Nanobody variants against an Actinomycetes ester cyclase

The target was an ester cyclase from Actinomycetes, possibly a single domain of the full protein.

Target sequence: MLATQIHQRQWKAVEKYDWEDMRSLYHPDYIYTDNTGTQFPETDTPVAVMRHLHTAFPDVRFSYQDFHSGKADTVSVVEVVCRGTHLGPLGDIPPTGRTVVSHACHVIEVRDRLIYRERDYFDTLSILRQIGAASGR

The site combined largely hydrophobic helix surfaces with neighbouring strands, loops and the C-terminal tail. The binder was a nanobody (VHH) of 118 residues.

Starting sequence: EVQLVESGGGLVQPGGSLTLSCAASGFTLSNADMAWYRQAPGKKRELVAGVLRNGETYYMDSVKGRFTISRDNAKNSVYLQMNSLRAEDTAVYYCAASLGPFFSSKYWGQGTLVTVSS

The predicted pose of the binder on its target:
């Protein structure tokens, strides 16, 4: 329950563009692991990622499955469906006007009532294909 | 300091080939998503091809089948093999690196000119 409560607050902050509330949730020893397995220890990383998402997809909406707790309520998992229109730059990929649906599995681990570890699982190539930037090999 | 240095540009005939190189320093290439962009005179800079840090590649439709992007993490270098070149491929080609997640923290090289003409 503690981990899922913090997880729900994190996603509520994202939905509200409340970056100060979002920043308050992270442990000083925080590490983010992205969908490629690359680790980023900076506590500003998750805010930067979500601001970037909102820039690329200003109309983004999130749909959640139930938040699931584990490991004595220190871990929370949610499946998220993100829907939006590519109306702003994604990095330096100019907006295409195409709609995107992305499925993600998002995991946090809590320590000292703060987000200590965060892992994100989603398919970058699927997003690139939907906006017409990727043909694959 | 992050630096990207492109090389290999030049003048080439239609139907010809060139290989562009991008030498990276100041970061570990295996932690970055890498891409090539180009800017033709009077046009906006456009994506050409990319290679994600997990090795997956992607291409714009205009170059698919003609261009191949690759990375060599041991040499901290990225390459763009350009075949069957056309006049519309004439542009300054830029190497770009994204060090953050999901294409964030972008860095650019200074560019190398490719001219395709008879």
């Amino acid at each position: 329950m503690l981990a899922t409560q913090i997880h729900q607050r994190q996603w509520k902050a994202v939905e509200k563009y409340d970056w100060e509330d979002m920043r308050s949730l992270y442990h000083p020893d925080y590490i983010y692991t992205d969908n490629t397995g690359t680790q980023f220890p900076e506590t500003d990383t998750p805010v930067a990622v979500m601001r970037h998402l909102h820039t690329a997809f200003p109309d983004v909406r999130f749909s959640y499955q139930d938040f699931h707790s584990g490991k004595a309520d220190t871990v929370s998992v949610v499946e998220v469906v993100c829907r939006g229109t590519h109306l702003g730059p994604l990095g330096d990929i100019p907006p295409t006007g195409r709609t995107v649906v992305s499925h993600a599995c998002h995991v946090i681990e809590v320590r000292d009532r703060l987000i200590y570890r965060e892992r994100d699982y989603f398919d970058t190539l699927s997003i690139l294909r939907q906006i017409g930037a990727a043909s694959g090999r | 300091e992050v630096q990207l240095v492109e090389s290999g540009g030049g003048l080439v005939q239609p139907g010809g080939s060139l290989t562009l190189s991008c030498a990276a320093s100041g970061f570990t290439l295996s932690n970055a998503d890498m891409a090539w962009y180009r800017q033709a005179p009077g046009k906006k800079r456009e994506l050409v091809a990319g290679v994600l840090r997990n090795g997956e590649t992607y291409y714009m439709d205009s170059v698919k089948g003609r261009f191949t992007i690759s990375r060599d993490n041991a040499k901290n270098s990225v390459y763009l093999q350009m075949n069957s070149l056309r006049a519309e491929d004439t542009a300054v080609y830029y190497c770009a690196a994204s060090l953050g997640p999901f294409f964030s923290s972008k860095y650019w090289g200074q560019g190398t000119l490719v001219t395709v003409s008879s």

All structures and outcomes here were computed, and none was measured in a laboratory. Numbering runs sequentially along each chain and follows no antibody scheme.

In the starting model, the binder's CDR3 laid Pro101, Phe102 and Phe103 across a surface running from target Tyr32 and Phe40 to Leu90 and Leu128. CDR2 reached target Asp34, the helix around Thr124 and the tail, while binder Lys106 and Trp108 rested against target Asp92. Each round was compared with the baseline, meaning the best design up to that point.

In round 1, grafting Arg53Ser onto the starting design was predicted to loosen its grip on the target. Arg53, in CDR2, had formed a salt bridge with target Asp34 and leaned on Thr36. Serine has neither the charge nor the reach to do the same, which may be why the variant could not be placed reliably.

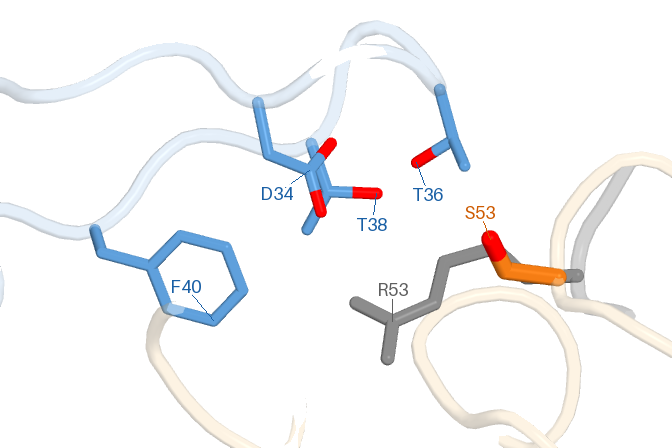
Arg53Ser laid onto the earlier pose, with the old side chain in gray, the new one in orange, and target Asp34, Thr36, Thr38 and Phe40 in blue. Throughout, dashed lines are the polar contacts of just the one model drawn; the discussion ignores those that don't recur across predictions.

After Leu52Asn + Phe102Gln in round 2, the binder showed a loss in predicted affinity. Leu52 in CDR2 had touched target Thr124, and Phe102 in CDR3 had packed against target Leu90, Phe122 and Ile127 while its backbone hydrogen-bonded to His52. The variant had no dependable binding geometry. Putting polar amides in place of two hydrophobic side chains probably cost packing, though the share of each replacement was unknown.

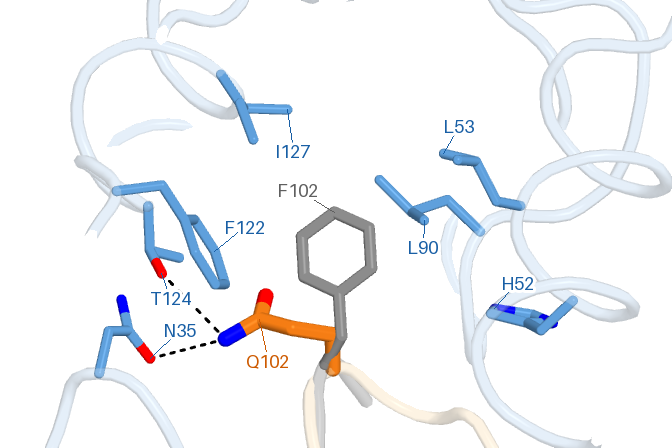
Phe102Gln among target His52, Leu90, Phe122, Thr124 and Ile127.

For predicted binding, Phe102Leu + Ser105Lys in round 3 was highly beneficial. Leu102 kept the backbone hydrogen bond to target His52 and the packing against Leu90 and Phe122, giving up Ile127. Further along CDR3, Ser105 had lacked a steady partner, and lysine there only grazed target Phe40. Elsewhere, binder Arg53 gained a hydrogen bond to target Thr38, Tyr58 reached target Ala133, and Phe103 reached target Ile93. The smaller leucine may have let the binder seat more closely, but neither replacement was tested alone. Both entered the baseline.

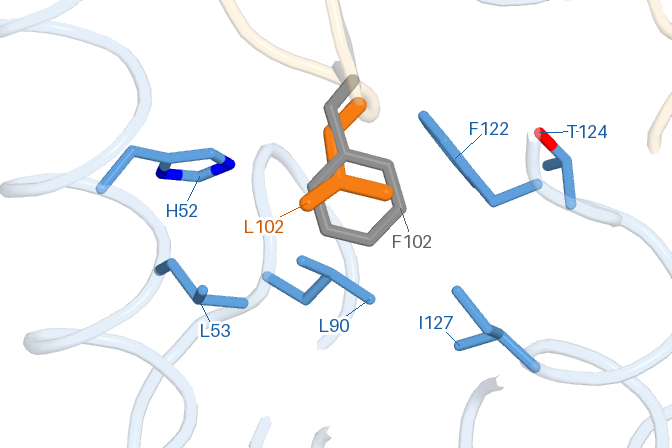
Phe102Leu with target His52, Leu53, Leu90, Phe122 and Ile127.

Arg53Gly, in round 4, appeared to impair modelled binding severely. Without a side chain, the position lost its links to target Asp34, Thr36 and Thr38, and the binder shifted. Its Leu52 left target Thr124, and its Tyr58 left target Leu128 and Ala133. Binder Leu99 and Pro101 found target Phe40 and Phe122, respectively, but the move also put binder Asp33 near the similarly charged target Asp92. The arginine seemed to help orient the whole of CDR2.

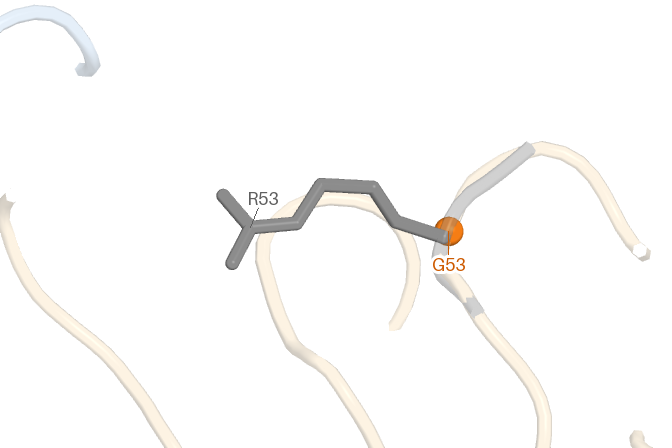
Arg53Gly with the old binder laid onto the new pose and no target residue near enough to draw.

In round 5, the expected effect of Ser98Thr on affinity was strongly detrimental. Either side chain at this CDR3 position only brushed target Asp92. The losses lay further away, where binder Tyr58 and Met60 parted from target Ala133 and binder Phe103 from target Ile93. Threonine branches next to the backbone, so its extra methyl may have altered the shape of the loop and how the binder sat.

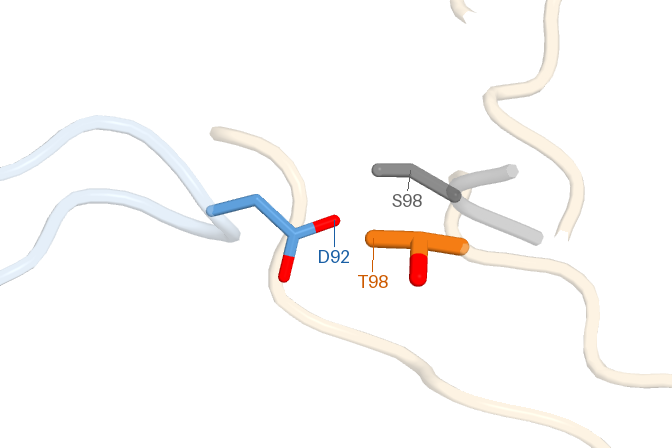
Ser98Thr beside target Asp92.

Computed binding after Ser104Phe, in round 6, was far worse than that of the baseline. The CDR3 serine had made only glancing contact with target His52, whereas the ring packed against Phe40, Thr45, Ala48, Val49 and His52. Binder Pro101 traded target Phe40 for Phe122, and binder Leu102 gained target Leu53. However, binder Leu52 lost target Thr124 and Phe103 lost target Ile93. The ring probably made its new contacts at the expense of the existing fit.

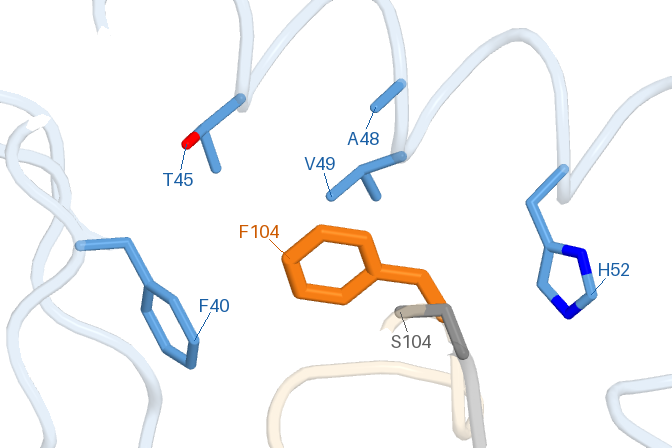
Ser104Phe with target Phe40, Thr45, Ala48, Val49 and His52.

Grafting Gly100Arg onto the baseline in round 7 greatly loosened its predicted grip. The CDR3 glycine had skimmed target Phe40, and the much longer arginine did no more than skim Phe40 and Ala48, with no salt bridge. Binder Pro101 came against target Asp34, and binder Glu56 approached target Asp123, pairing two negative charges. The turn before Pro101 may have depended on the small size or backbone freedom of glycine.

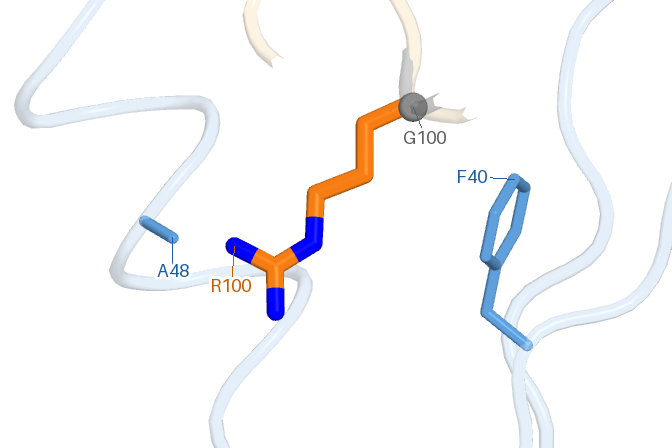
Gly100Arg next to target Phe40 and Ala48.

After Arg53Ala in round 8, the binder showed a large loss in computed affinity. Alanine held no steady contact, and the binder moved, shedding the same Leu52 and Tyr58 packing as with glycine. New contacts, including a hydrogen bond from framework Tyr37 to target Asp92, did not compensate. Serine, glycine and alanine together suggested that this position needed a long, positive side chain able to reach target Asp34.

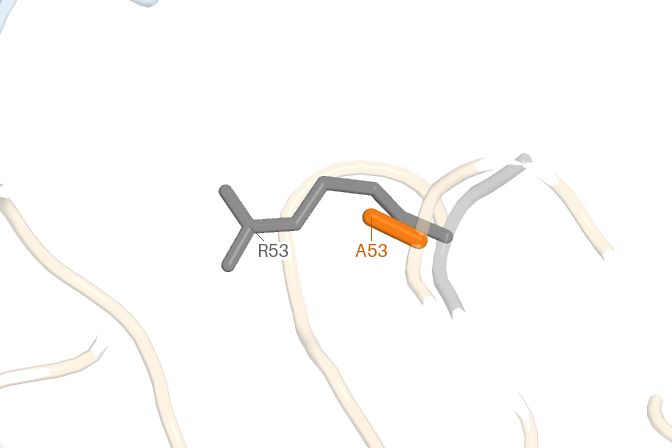
Arg53Ala with the old binder superimposed on the new pose and no target residue within drawing range.

For modelled binding, Leu29Val in round 9 was beneficial. Neither residue at this CDR1 position touched the target consistently, though framework Trp108 gained a hydrogen bond to target Asp92. Any effect was presumably indirect, since the local contacts did not explain it. Val29 was carried forward.

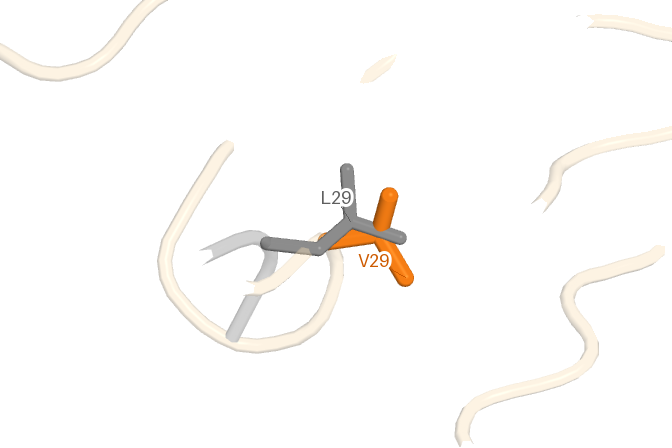
Leu29Val, with no target residue close enough to be shown.

Tyr58Met, in round 10, appeared to impair predicted binding badly. The CDR2 tyrosine had lain against target Leu128 and Ala133, where the helix gives way to the tail, and the variant yielded no trustworthy pose. Methionine is hydrophobic too, but its flexible chain was probably a poor substitute for a broad, rigid ring.

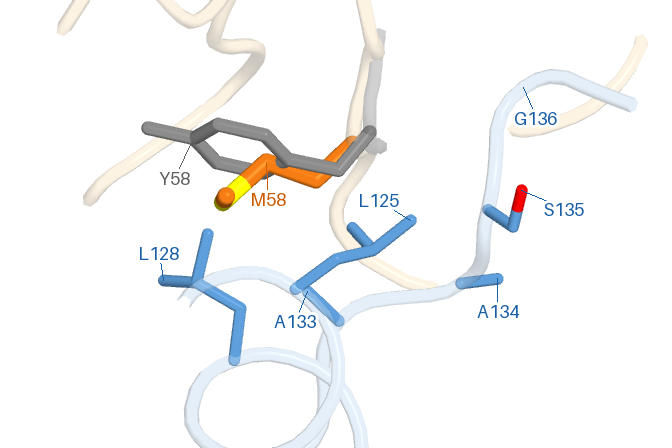
Tyr58Met laid onto the earlier pose, near target Leu125, Leu128, Ala133 and Ala134.

In round 11, the computed effect of Pro101Glu + Leu102Phe on affinity was strongly detrimental. Pro101 had sat against target Tyr32, Phe40 and Val49, and Leu102 against target His52, Leu90 and Phe122. With both replaced, the binder's placement became uncertain. Phenylalanine at 102 had allowed a defined pose in the starting design, so suspicion fell on glutamate, which brought a charge to a hydrophobic patch and removed proline's constraint on CDR3. The paired change could not confirm this.

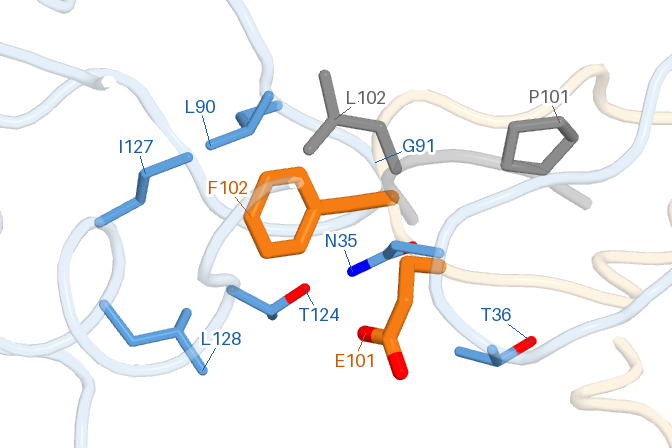
Pro101Glu + Leu102Phe with target Asn35, Thr36, Leu90, Thr124, Ile127 and Leu128.

Predicted binding after Phe103Tyr, in round 12, was much worse than that of the baseline. Phe103 had nestled among target Leu90, Ile93, Thr124 and Leu128. Tyrosine added only a hydroxyl, yet no convincing complex emerged. This mostly nonpolar pocket likely had little room for that group, or no suitable hydrogen-bond partner.

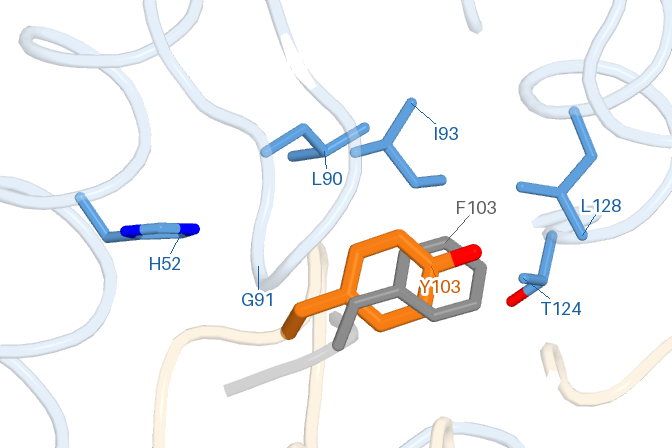
Phe103Tyr among target His52, Leu90, Ile93, Thr124 and Leu128.

Grafting Tyr59Phe + Gly100Ile onto the baseline in round 13 sharply loosened its modelled grip. Tyr59 in CDR2 had shared a backbone-to-backbone hydrogen bond with target Ala134 and rested on Gly136, while Gly100 lay at the edge of target Phe40. The variant could not be positioned with confidence. Losing a hydroxyl need not break a backbone bond, so the bulky isoleucine was the likelier cause, consistent with round 7 though not isolated here.

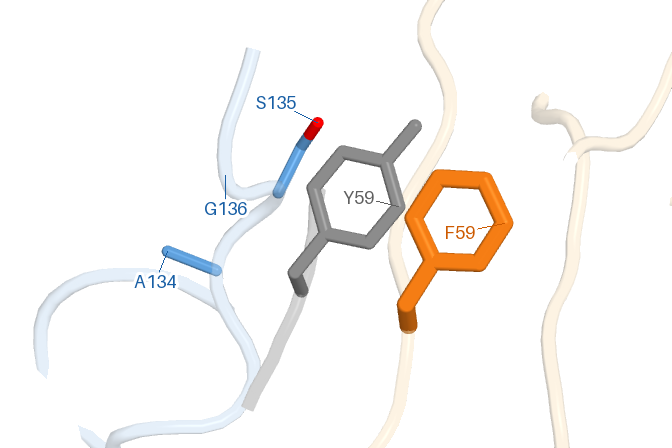
Tyr59Phe alongside target Ala134, Ser135 and Gly136.

After Tyr59Trp in round 14, the binder showed a gain in predicted affinity. Tryptophan preserved the backbone bond to target Ala134 and extended the packing from Gly136 to Ala134 and Ser135, although framework Lys64 lost its contact with target Ala134. The small residues of the tail leave their backbone accessible, and the wider indole plausibly covered it better. Trp59 joined the baseline.

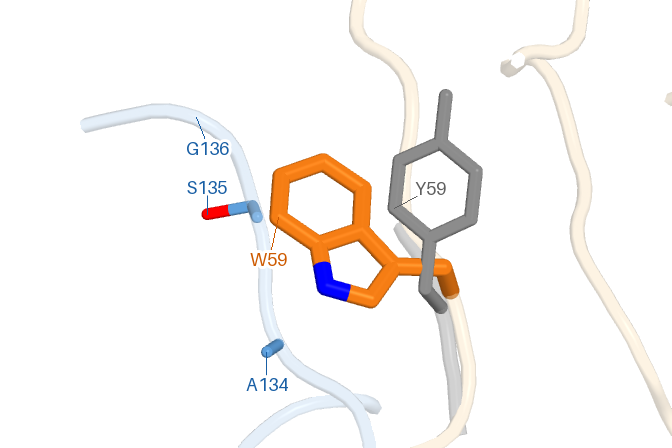
Tyr59Trp alongside target Ala134, Ser135 and Gly136.

For computed binding, Leu52Phe + Lys105Val in round 15 was highly detrimental. Binder Leu52 had by then been touching target Thr124, Leu125 and Leu128, and phenylalanine let go of Leu125. Val105 lacked the lysine's faint contact with target Phe40, and binder Tyr58 lost target Ala133. The flat ring may have fitted the helix less well, or the branched valine may have disturbed CDR3, and the two could not be separated.

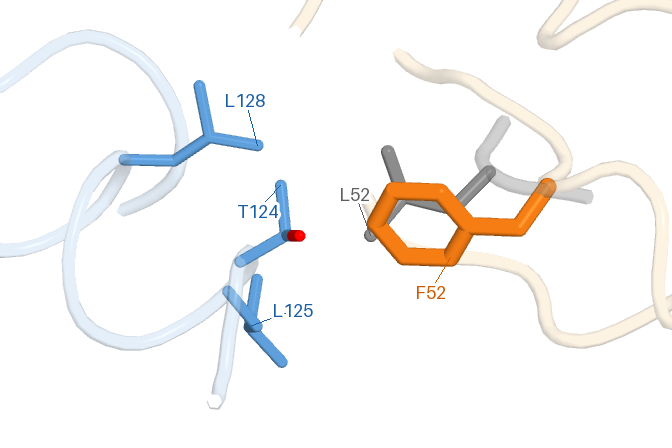
Leu52Phe facing target Thr124, Leu125 and Leu128.

Phe103Trp, in round 16, appeared to impair predicted binding. The indole retained target Leu90, Thr124 and Leu128 but missed Ile93, and the binder's neighbouring Leu102 came off target Leu90. Taken with the tyrosine variant, this suggested a pocket that suited phenylalanine better than a larger, more polar ring.

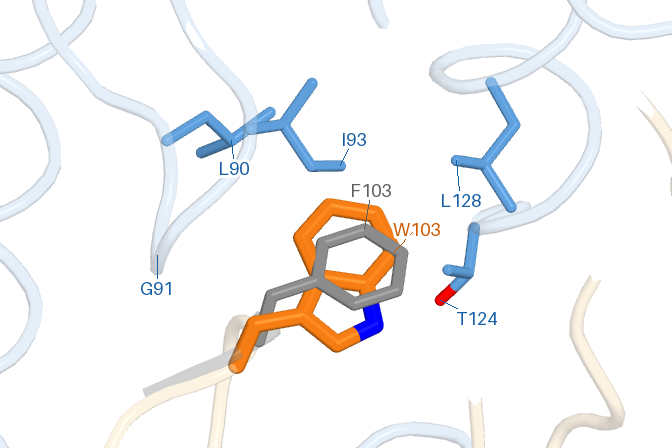
Phe103Trp among target Leu90, Gly91, Ile93, Thr124 and Leu128.

In round 17, the expected effect of Lys106Asn on affinity was beneficial. Despite its opposite charge, the CDR3 lysine had simply lain against target Asp92 without a salt bridge. Asparagine kept that contact and added a hydrogen bond, probably because its shorter side chain held a donor at a suitable distance. Asn106 was kept.

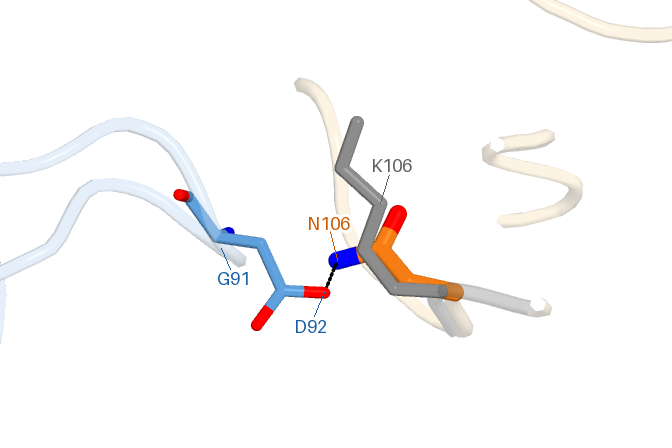
Lys106Asn beside target Gly91 and Asp92.

The best design overall carried Leu29Val + Tyr59Trp + Phe102Leu + Ser105Lys + Lys106Asn. It was predicted to bind far better than the start, and its interface was modelled with confidence.

Final sequence: EVQLVESGGGLVQPGGSLTLSCAASGFTVSNADMAWYRQAPGKKRELVAGVLRNGETYWMDSVKGRFTISRDNAKNSVYLQMNSLRAEDTAVYYCAASLGPLFSKNYWGQGTLVTVSS

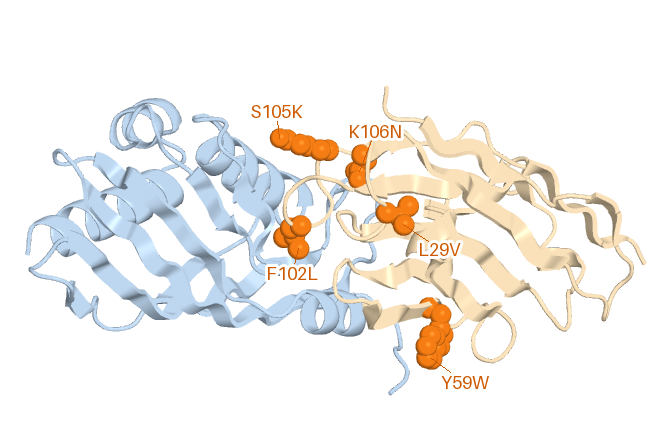
The whole final complex, with the target in pale blue, the binder in pale orange and the side chains that differ from the start as orange spheres.

The predictions favored a binder with a closely fitted hydrophobic CDR3 tip. This meant proline at 101 against target Tyr32, Phe40 and Val49, and phenylalanine at 103 among target Leu90, Ile93, Thr124 and Leu128. Between them, leucine at 102 met target Leu90 and hydrogen-bonded through its backbone to target His52, though its advantage was seen only together with Lys105. Two target aspartates offered polar anchors, Asp34 for binder Arg53, and Asp92 for the hydrogen-bond donors Asn106 and Trp108 of the binder. Along the target's last helix and tail, the favored CDR2 had leucine at 52, tyrosine at 58 and the broad ring of tryptophan at 59. Away from the interface, valine was preferred to leucine at 29.

The predictions argued against shortening Arg53, exchanging the Tyr58 ring for a flexible chain, or enlarging Phe103. On the weaker evidence of paired replacements, they also disfavored polar side chains at binder positions 52, 101 and 102, and phenylalanine at 52. They favored keeping Ser98, Gly100 and Ser104 small, since added bulk at these CDR3 positions fared much worse even where it made new contacts with the target.